Substitutions in a minibinder against a Brevundimonas phage tail terminator-like protein

The target was a phage tail terminator-like protein from Brevundimonas.

Target sequence: MQKVTDALLSRVGSLVLSPALPVAYPGLSFTPPAGGKYLTAEVFYNAPRWEGATSGRMDQGLLQITVVWPKGVATIQPITVADAVRSHFAKGTELFSNGRKVTVSQEPRIATPLIEDSRTLVPVTIPWVSA

Starting binder sequence: SRRRRRDLKRLLREAKELIREYERVASPKSVNSPTFRRHKFVYNNLTNNLASGDLDDEQAELFRRQAKQLIRDLRRLLRRARRRRRRRRRRRR

Here is the predicted structure of the unmutated complex.
């Protein structure tokens, strides 16, 4: 599980976006920028997939990258950023950490923007598998 | 501005030195810990964005602040690692 998280977050570290945005990594201190534009990343683990009496255990889950944007700005802006994130994690992308392979198993899904009191969130959900 | 980008480069050099020192001082388990590896991911992201060359003044200031936070966190980790190393040396004797 730690190797899977490392592979996914290492790939997040290679993101270079226009405009350039800071990333809040899970478990680290992060101060939101005054302009209110940034990304968050979280890794979720689902139950292992069981396909009968398979000899190979397959871990699976989601990487969620959320585009955070200030309220009152056209939603096309954070959606355009979310699309760049989706392209960075295209289906079939293979990632490696310490001998563990992680594969993006499905095209990432960009969710409908979530409107909060002071900000807009655009979640990008990236399914992964690892054997 | 050029000054802010130059300051960011200096901060990232300091962060790199702290990362390398932590790798020398800390136990193999600590070096491979999620916490330390996530700090390296932050360092890599900042370095990649600086290398792109497209940072305006606001972005450069934003990343400069993130680099300062990274340095503070790495210094904290390094102090802890040095204390653990000293305790291990005392117990062996």
């Amino acid at each position: 599980m730690q190797k899977v998280t490392d592979a996914l977050l290492s790939r997040v570290g290679s993101l270079v976006l226009s405009p350039a945005l800071p990333v809040a990594y899970p478990g680290l201190s992060f101060t939101p920028p005054a302009g209110g534009k940034y990304l968050t990343a979280e890794v979720f683990y689902n139950a292992p997939r069981w396909e009968g009496a398979t000899s190979g255990r397959m871990d699976q889950g989601l990487l969620q990258i959320t585009v955070v944007w200030p309220k009152g700005v056209a939603t096309i802006q954070p959606i355009t950023v979310a699309d760049a994130v989706r392209s960075h994690f295209a289906k079939g992308t293979e990632l490696f950490s310490n001998g563990r392979k992680v594969t993006v198993s499905q095209e990432p899904r960009i969710a409908t923007p979530l409107i909060e009191d002071s900000r807009t969130l655009v979640p990008v959900t990236i399914p992964w598998v690892s054997a | 501005s050029r000054r802010r980008r130059r300051d960011l480069k200096r901060l990232l050099r300091e962060a790199k030195e702290l990362i390398r020192e932590y790798e020398r001082v800390a136990s193999p388990k600590s070096v491979n810990s999620p916490t330390f590896r996530r700090h390296k991911f932050v360092y890599n992201n900042l370095t990649n964005n600086l290398a792109s060359g497209d940072l305006d003044d606001e972005q450069a200031e934003l990343f400069r602040r993130q680099a300062k936070q990274l340095i503070r966190d790495l210094r904290r980790l390094l102090r802890r690692a040095r204390r653990r190393r000293r305790r291990r040396r005392r117990r062996r004797r």

All structures and effects described here came from a prediction model rather than measurement, and may not reflect real binding.

Predicted binding for the Phe41Arg variant, in the binder's third helix, was weaker than for the parent sequence, here the starting design. Neither could be placed reliably on the target, so no contacts explained the difference.

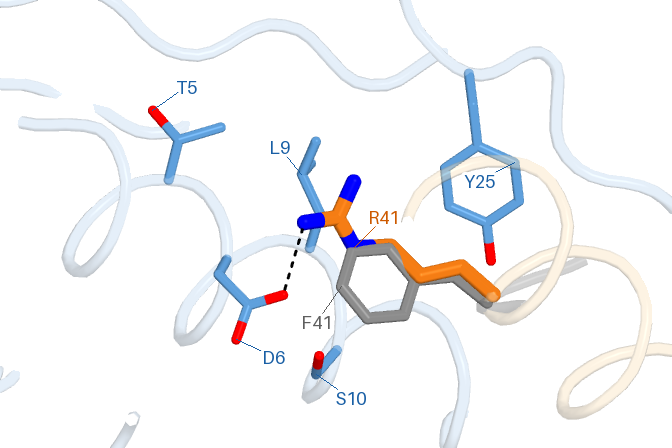
Phe41Arg near target Asp6, Leu9, Ser10 and Tyr25, with the old side chain gray, the new one orange and target residues blue. Each close-up shows one of several predicted models, with close polar atoms joined by dashes; some don't hold up in repeat predictions, and the text doesn't count them.

With Gln66Met in the fourth helix, the binder was expected to bind less well. An amide gave way to a nonpolar side chain, but the binding position remained uncertain.

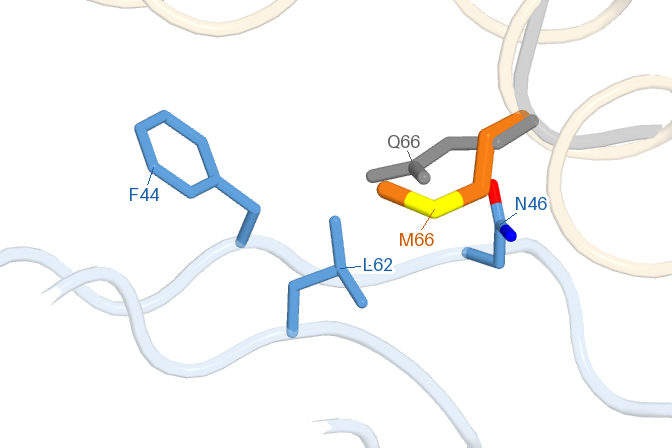
Gln66Met near target Phe44, Asn46 and Leu62, with the old binder laid onto the new pose.

In the presence of Leu55Met, in a binder loop, modelled binding was diminished. Without a dependable pose, this exchange of hydrophobic residues had no structural explanation.

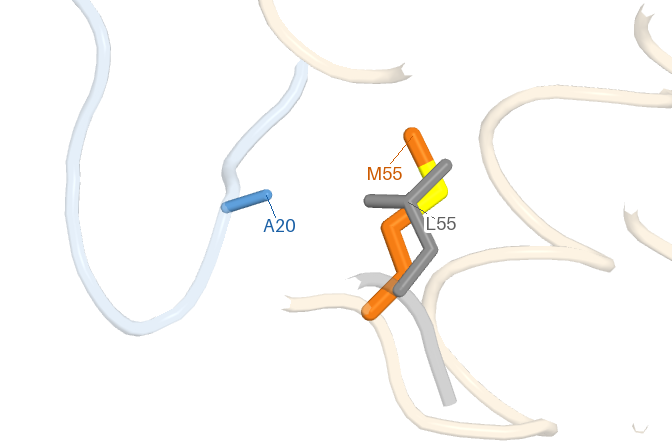
Leu55Met near target Ala20.

The variant combining Asn49Gln in the third helix and Phe63Trp in the fourth was predicted to bind worse. Both side chains grew, and the complex stayed poorly defined.

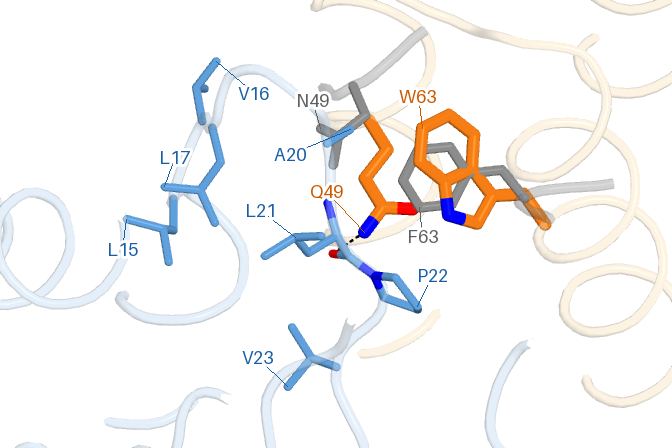
Phe63Trp and Asn49Gln near target Leu15 to Leu17 and Ala20 to Val23.

With Gln59Met and Asp73Ala, both in the fourth helix, the binder was expected to bind less avidly. Removing these polar groups produced no convincing pose, and the starting design remained the parent sequence.

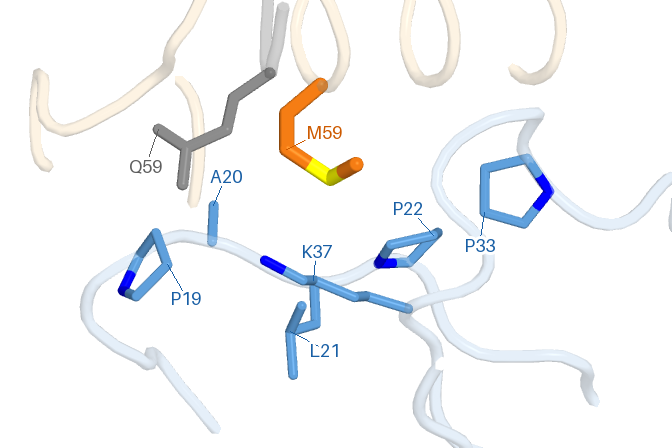
Gln59Met near target Pro19 to Pro22, Pro33 and Lys37.

Bearing Arg65Gln and Gln69Asp in the fourth helix, the binder was predicted to bind far more strongly, and it now took up a well-defined position. Gln65 rested against target Thr31, while Asp69 hydrogen-bonded to both the backbone and side chain of that loop residue. A carboxylate can accept bonds from a backbone NH and a hydroxyl together, which may have anchored the helix, although the two substitutions were not tested separately. This became the parent sequence.

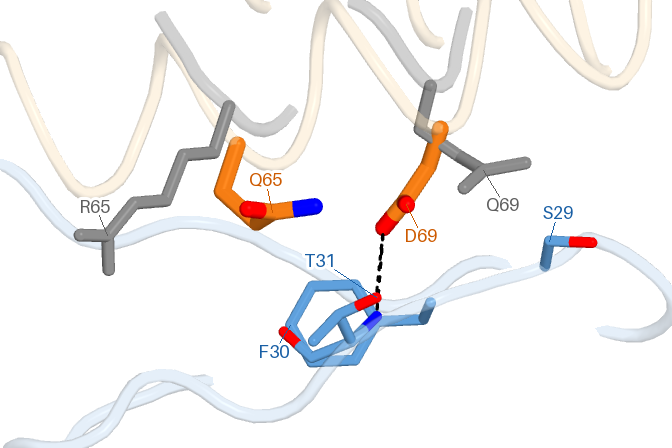
Gln69Asp and Arg65Gln beside target Ser29, Phe30 and Thr31.

Computed binding for the Arg38Ala and Asp69Thr variant was far weaker than for the new parent sequence. Arg38, in the third helix, had lain against target Leu9 and Leu28 and hydrogen-bonded to the Pro26 backbone, while Asp69 had held Thr31. With both replaced, the pose became unreliable, and either loss could have been responsible.

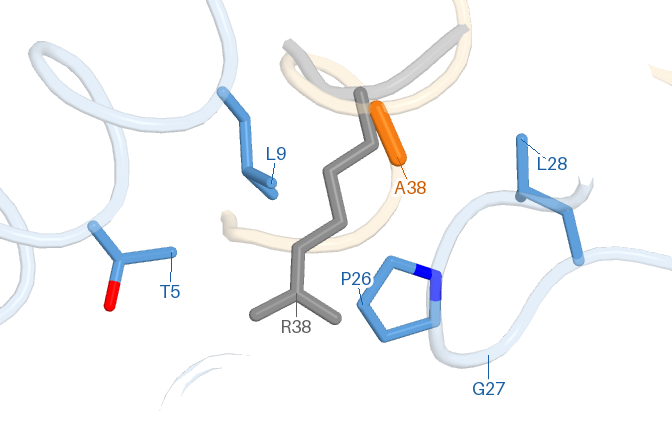
Arg38Ala near target Thr5, Leu9 and Pro26 to Leu28.

With Asn49Ser and Asp73Gly, the binder was expected to bind much worse. Asn49 had contacted target Val16, and Asp73 had hydrogen-bonded to the backbone and side chain of target Ser29. The variant had no clear pose. Glycine cannot make those side-chain bonds and tends to destabilize helices, but the shorter residue at 49 may also have contributed.

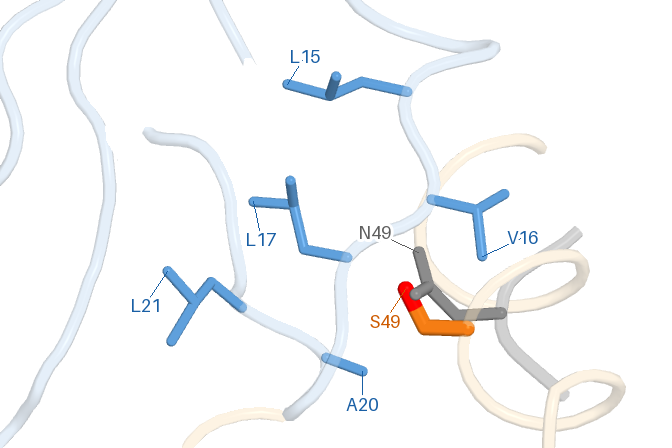
Asn49Ser near target Leu15 to Leu17, Ala20 and Leu21.

In the presence of Asn48Lys, in the third helix, predicted binding was enhanced. The asparagine had hydrogen-bonded to the backbone of target Gly13, whereas the lysine only grazed Gly13, Ser14 and Val16. The contacts did not explain the gain, though lysine's greater preference for helices might have helped. The substitution was carried into the parent sequence.

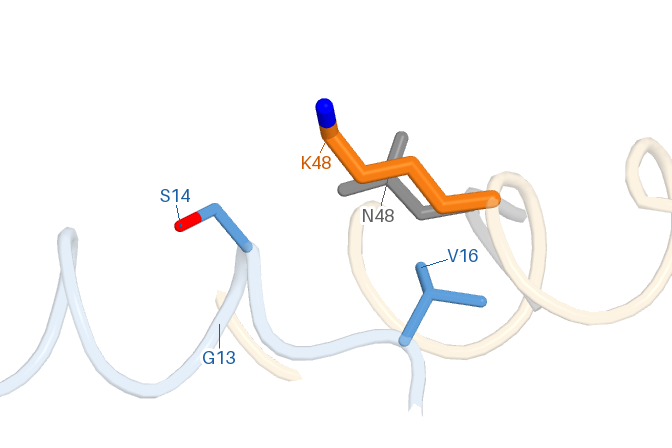
Asn48Lys beside target Gly13, Ser14 and Val16.

The Gln59Glu variant was predicted to bind worse than this parent sequence. Gln59 had only brushed target Pro19 and Ala20. The glutamate sat against both and hydrogen-bonded to the Ala20 backbone, and binder Lys48 settled against target Val16. These added contacts did not account for the decline. One possibility was the cost of removing water from a charged group beside nonpolar residues.

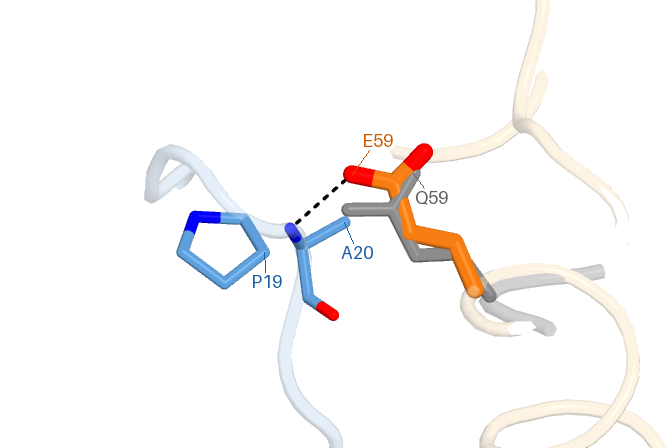
Gln59Glu beside target Pro19 and Ala20.

With Arg38Asp, the binder was expected to bind less avidly. The aspartate still touched target Leu28 but lost arginine's contact with Leu9 and its hydrogen bond to the Pro26 backbone. The site probably suited a long side chain that could lie across the leucines and donate a bond to a carbonyl, and aspartate could do neither.

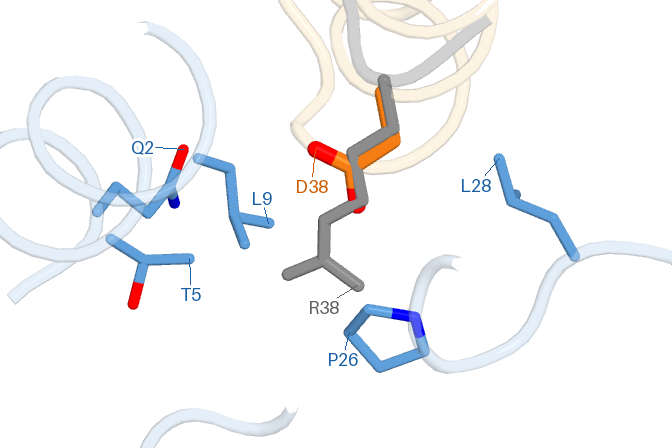
Arg38Asp near target Gln2, Thr5, Leu9, Pro26 and Leu28.

Bearing Phe41Arg and Phe63Ile, the binder was modelled as binding less strongly. Phe41 had covered target Asp6, Leu9, Ser10 and Tyr25. Arginine made a salt bridge to Asp6 and a hydrogen bond to Ser10, but gave up Leu9 and Tyr25. Phe63 had nestled against target Ala20, Leu21 and Pro22, while isoleucine made no lasting contact.

The changes spread to other binder residues. Asn45 lost its hydrogen bond to the target Leu15 backbone, and Gln66 lost its bond to the Val23 backbone and its contact with Phe30, touching Pro22 instead. The new polar bonds apparently could not make up for the combined losses.

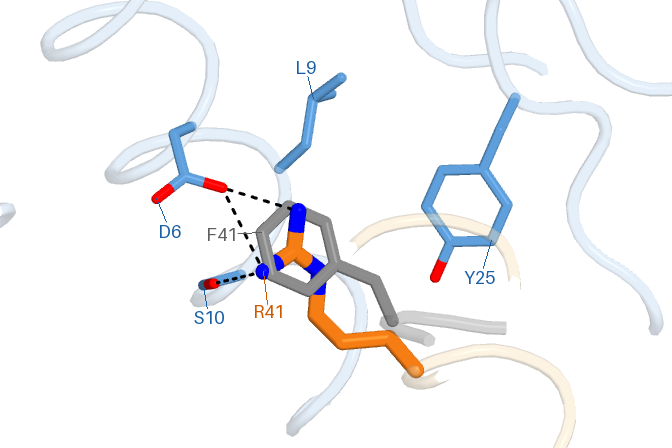
Phe41Arg beside target Asp6, Leu9, Ser10 and Tyr25.

Predicted binding for the Phe41Ser and Lys48Ser variant was weaker than for the parent sequence. Ser41 retained only target Tyr25 from the patch the ring had covered, and Ser48 just skimmed target Val16. Uncovering that patch was a plausible cause, but the change at 48 could not be excluded.

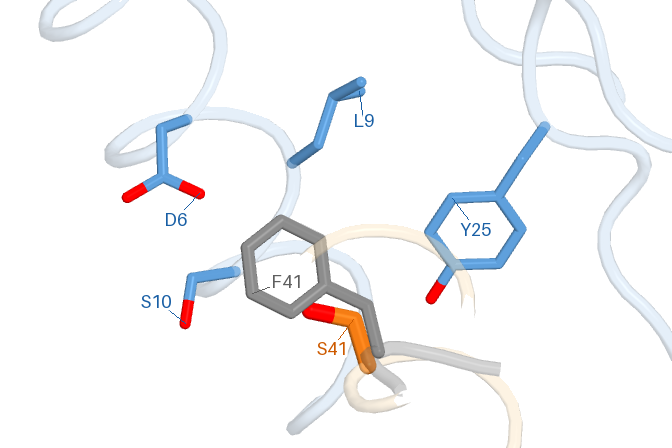
Phe41Ser beside target Asp6, Leu9, Ser10 and Tyr25.

With Arg37Glu in the third helix, the binder was expected to bind far worse. Arg37 had formed a salt bridge with target Asp6, and the glutamate found no stable partner. A new backbone hydrogen bond from binder Asn32 to target Gln2 did not compensate. Reversing the charge probably turned attraction to Asp6 into repulsion.

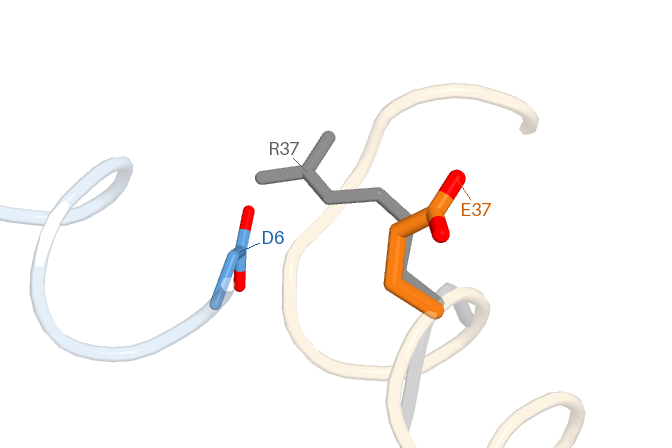
Arg37Glu beside target Asp6.

In the presence of Phe41Ala and Lys48His, computed binding was greatly diminished. Alanine, like serine, reached only target Tyr25, leaving Asp6, Leu9 and Ser10. His48 leaned on target Ser14 in place of lysine's glancing contacts. This again fitted a need for a large ring at 41, although the histidine may have shared in the effect.

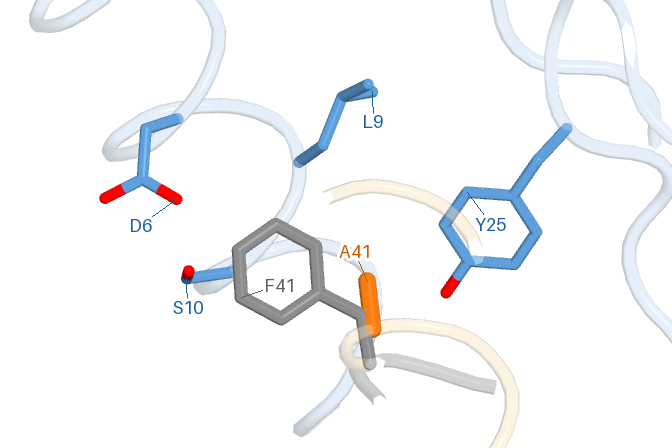
Phe41Ala beside target Asp6, Leu9, Ser10 and Tyr25.

The variant carrying His39Met in the third helix and Leu62Ala in the fourth was predicted to bind better. Met39 met target Leu28 as histidine had, and Ala62 kept leucine's contacts with target Pro22 and Pro33. The unchanged partners left the gain unexplained. Methionine may have suited the leucine better, or alanine may have fitted more easily against the prolines. Both substitutions were kept.

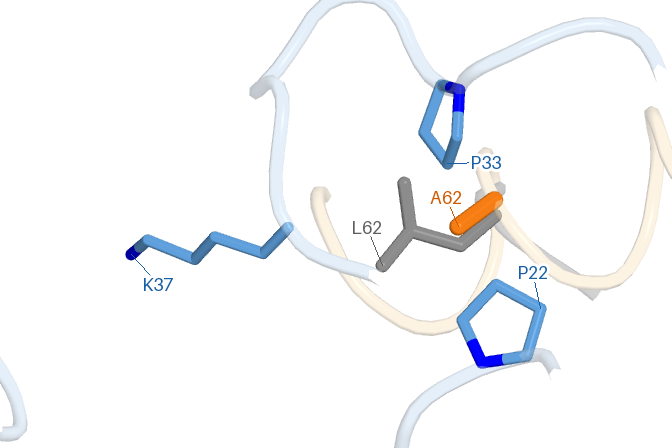
Leu62Ala beside target Pro22, Pro33 and Lys37.

That variant was the best overall, combining His39Met, Asn48Lys, Leu62Ala, Arg65Gln and Gln69Asp. It had a well-defined modelled interface and far better predicted binding than the starting design.

Final binder sequence: SRRRRRDLKRLLREAKELIREYERVASPKSVNSPTFRRMKFVYNNLTKNLASGDLDDEQAEAFRQQAKDLIRDLRRLLRRARRRRRRRRRRRR

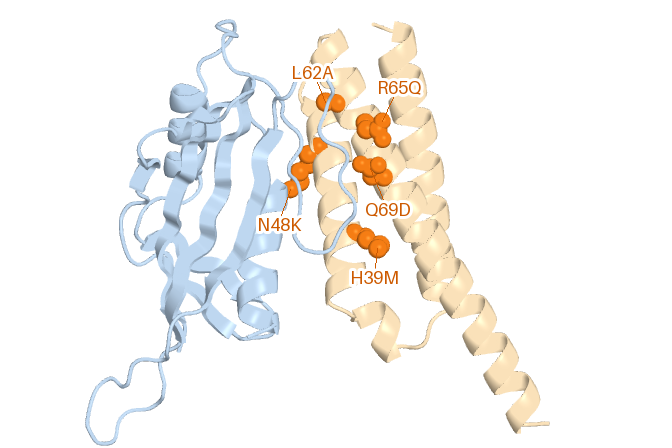
The final complex, with the target pale blue, the binder pale orange and side chains that differ from the start as orange spheres.

The predictions favored a binder gripping the target with two helices. On the third helix, they favored a positive charge at 37 for target Asp6, and a long hydrogen-bond donor at 38 for Leu9, Leu28 and the Pro26 backbone. The best design also had an aromatic ring at 41 over target Leu9 and Tyr25, Met39 against Leu28, and Asn45 bonding to the Gly13 and Leu15 backbone. Lysine was preferred to asparagine at 48 despite making little contact.

On the fourth helix, the favored arrangement had aspartates at 69 and 73 bonding to target Thr31 and Ser29, Gln65 beside Thr31, and Gln66 reaching the Val23 backbone. Phe63 covered target Ala20 to Pro22, alanine was enough at 62 against the prolines, and Glu58 paired with target Lys37. Support for positions 39, 62, 63, 65, 69 and 73 came from paired substitutions, so their individual importance remained uncertain.

The predictions argued against acidic residues at 37, 38 and 59, and against variants that replaced either interface phenylalanine or either loop-binding aspartate. An extra hydrogen bond alone was no guarantee of better predicted binding.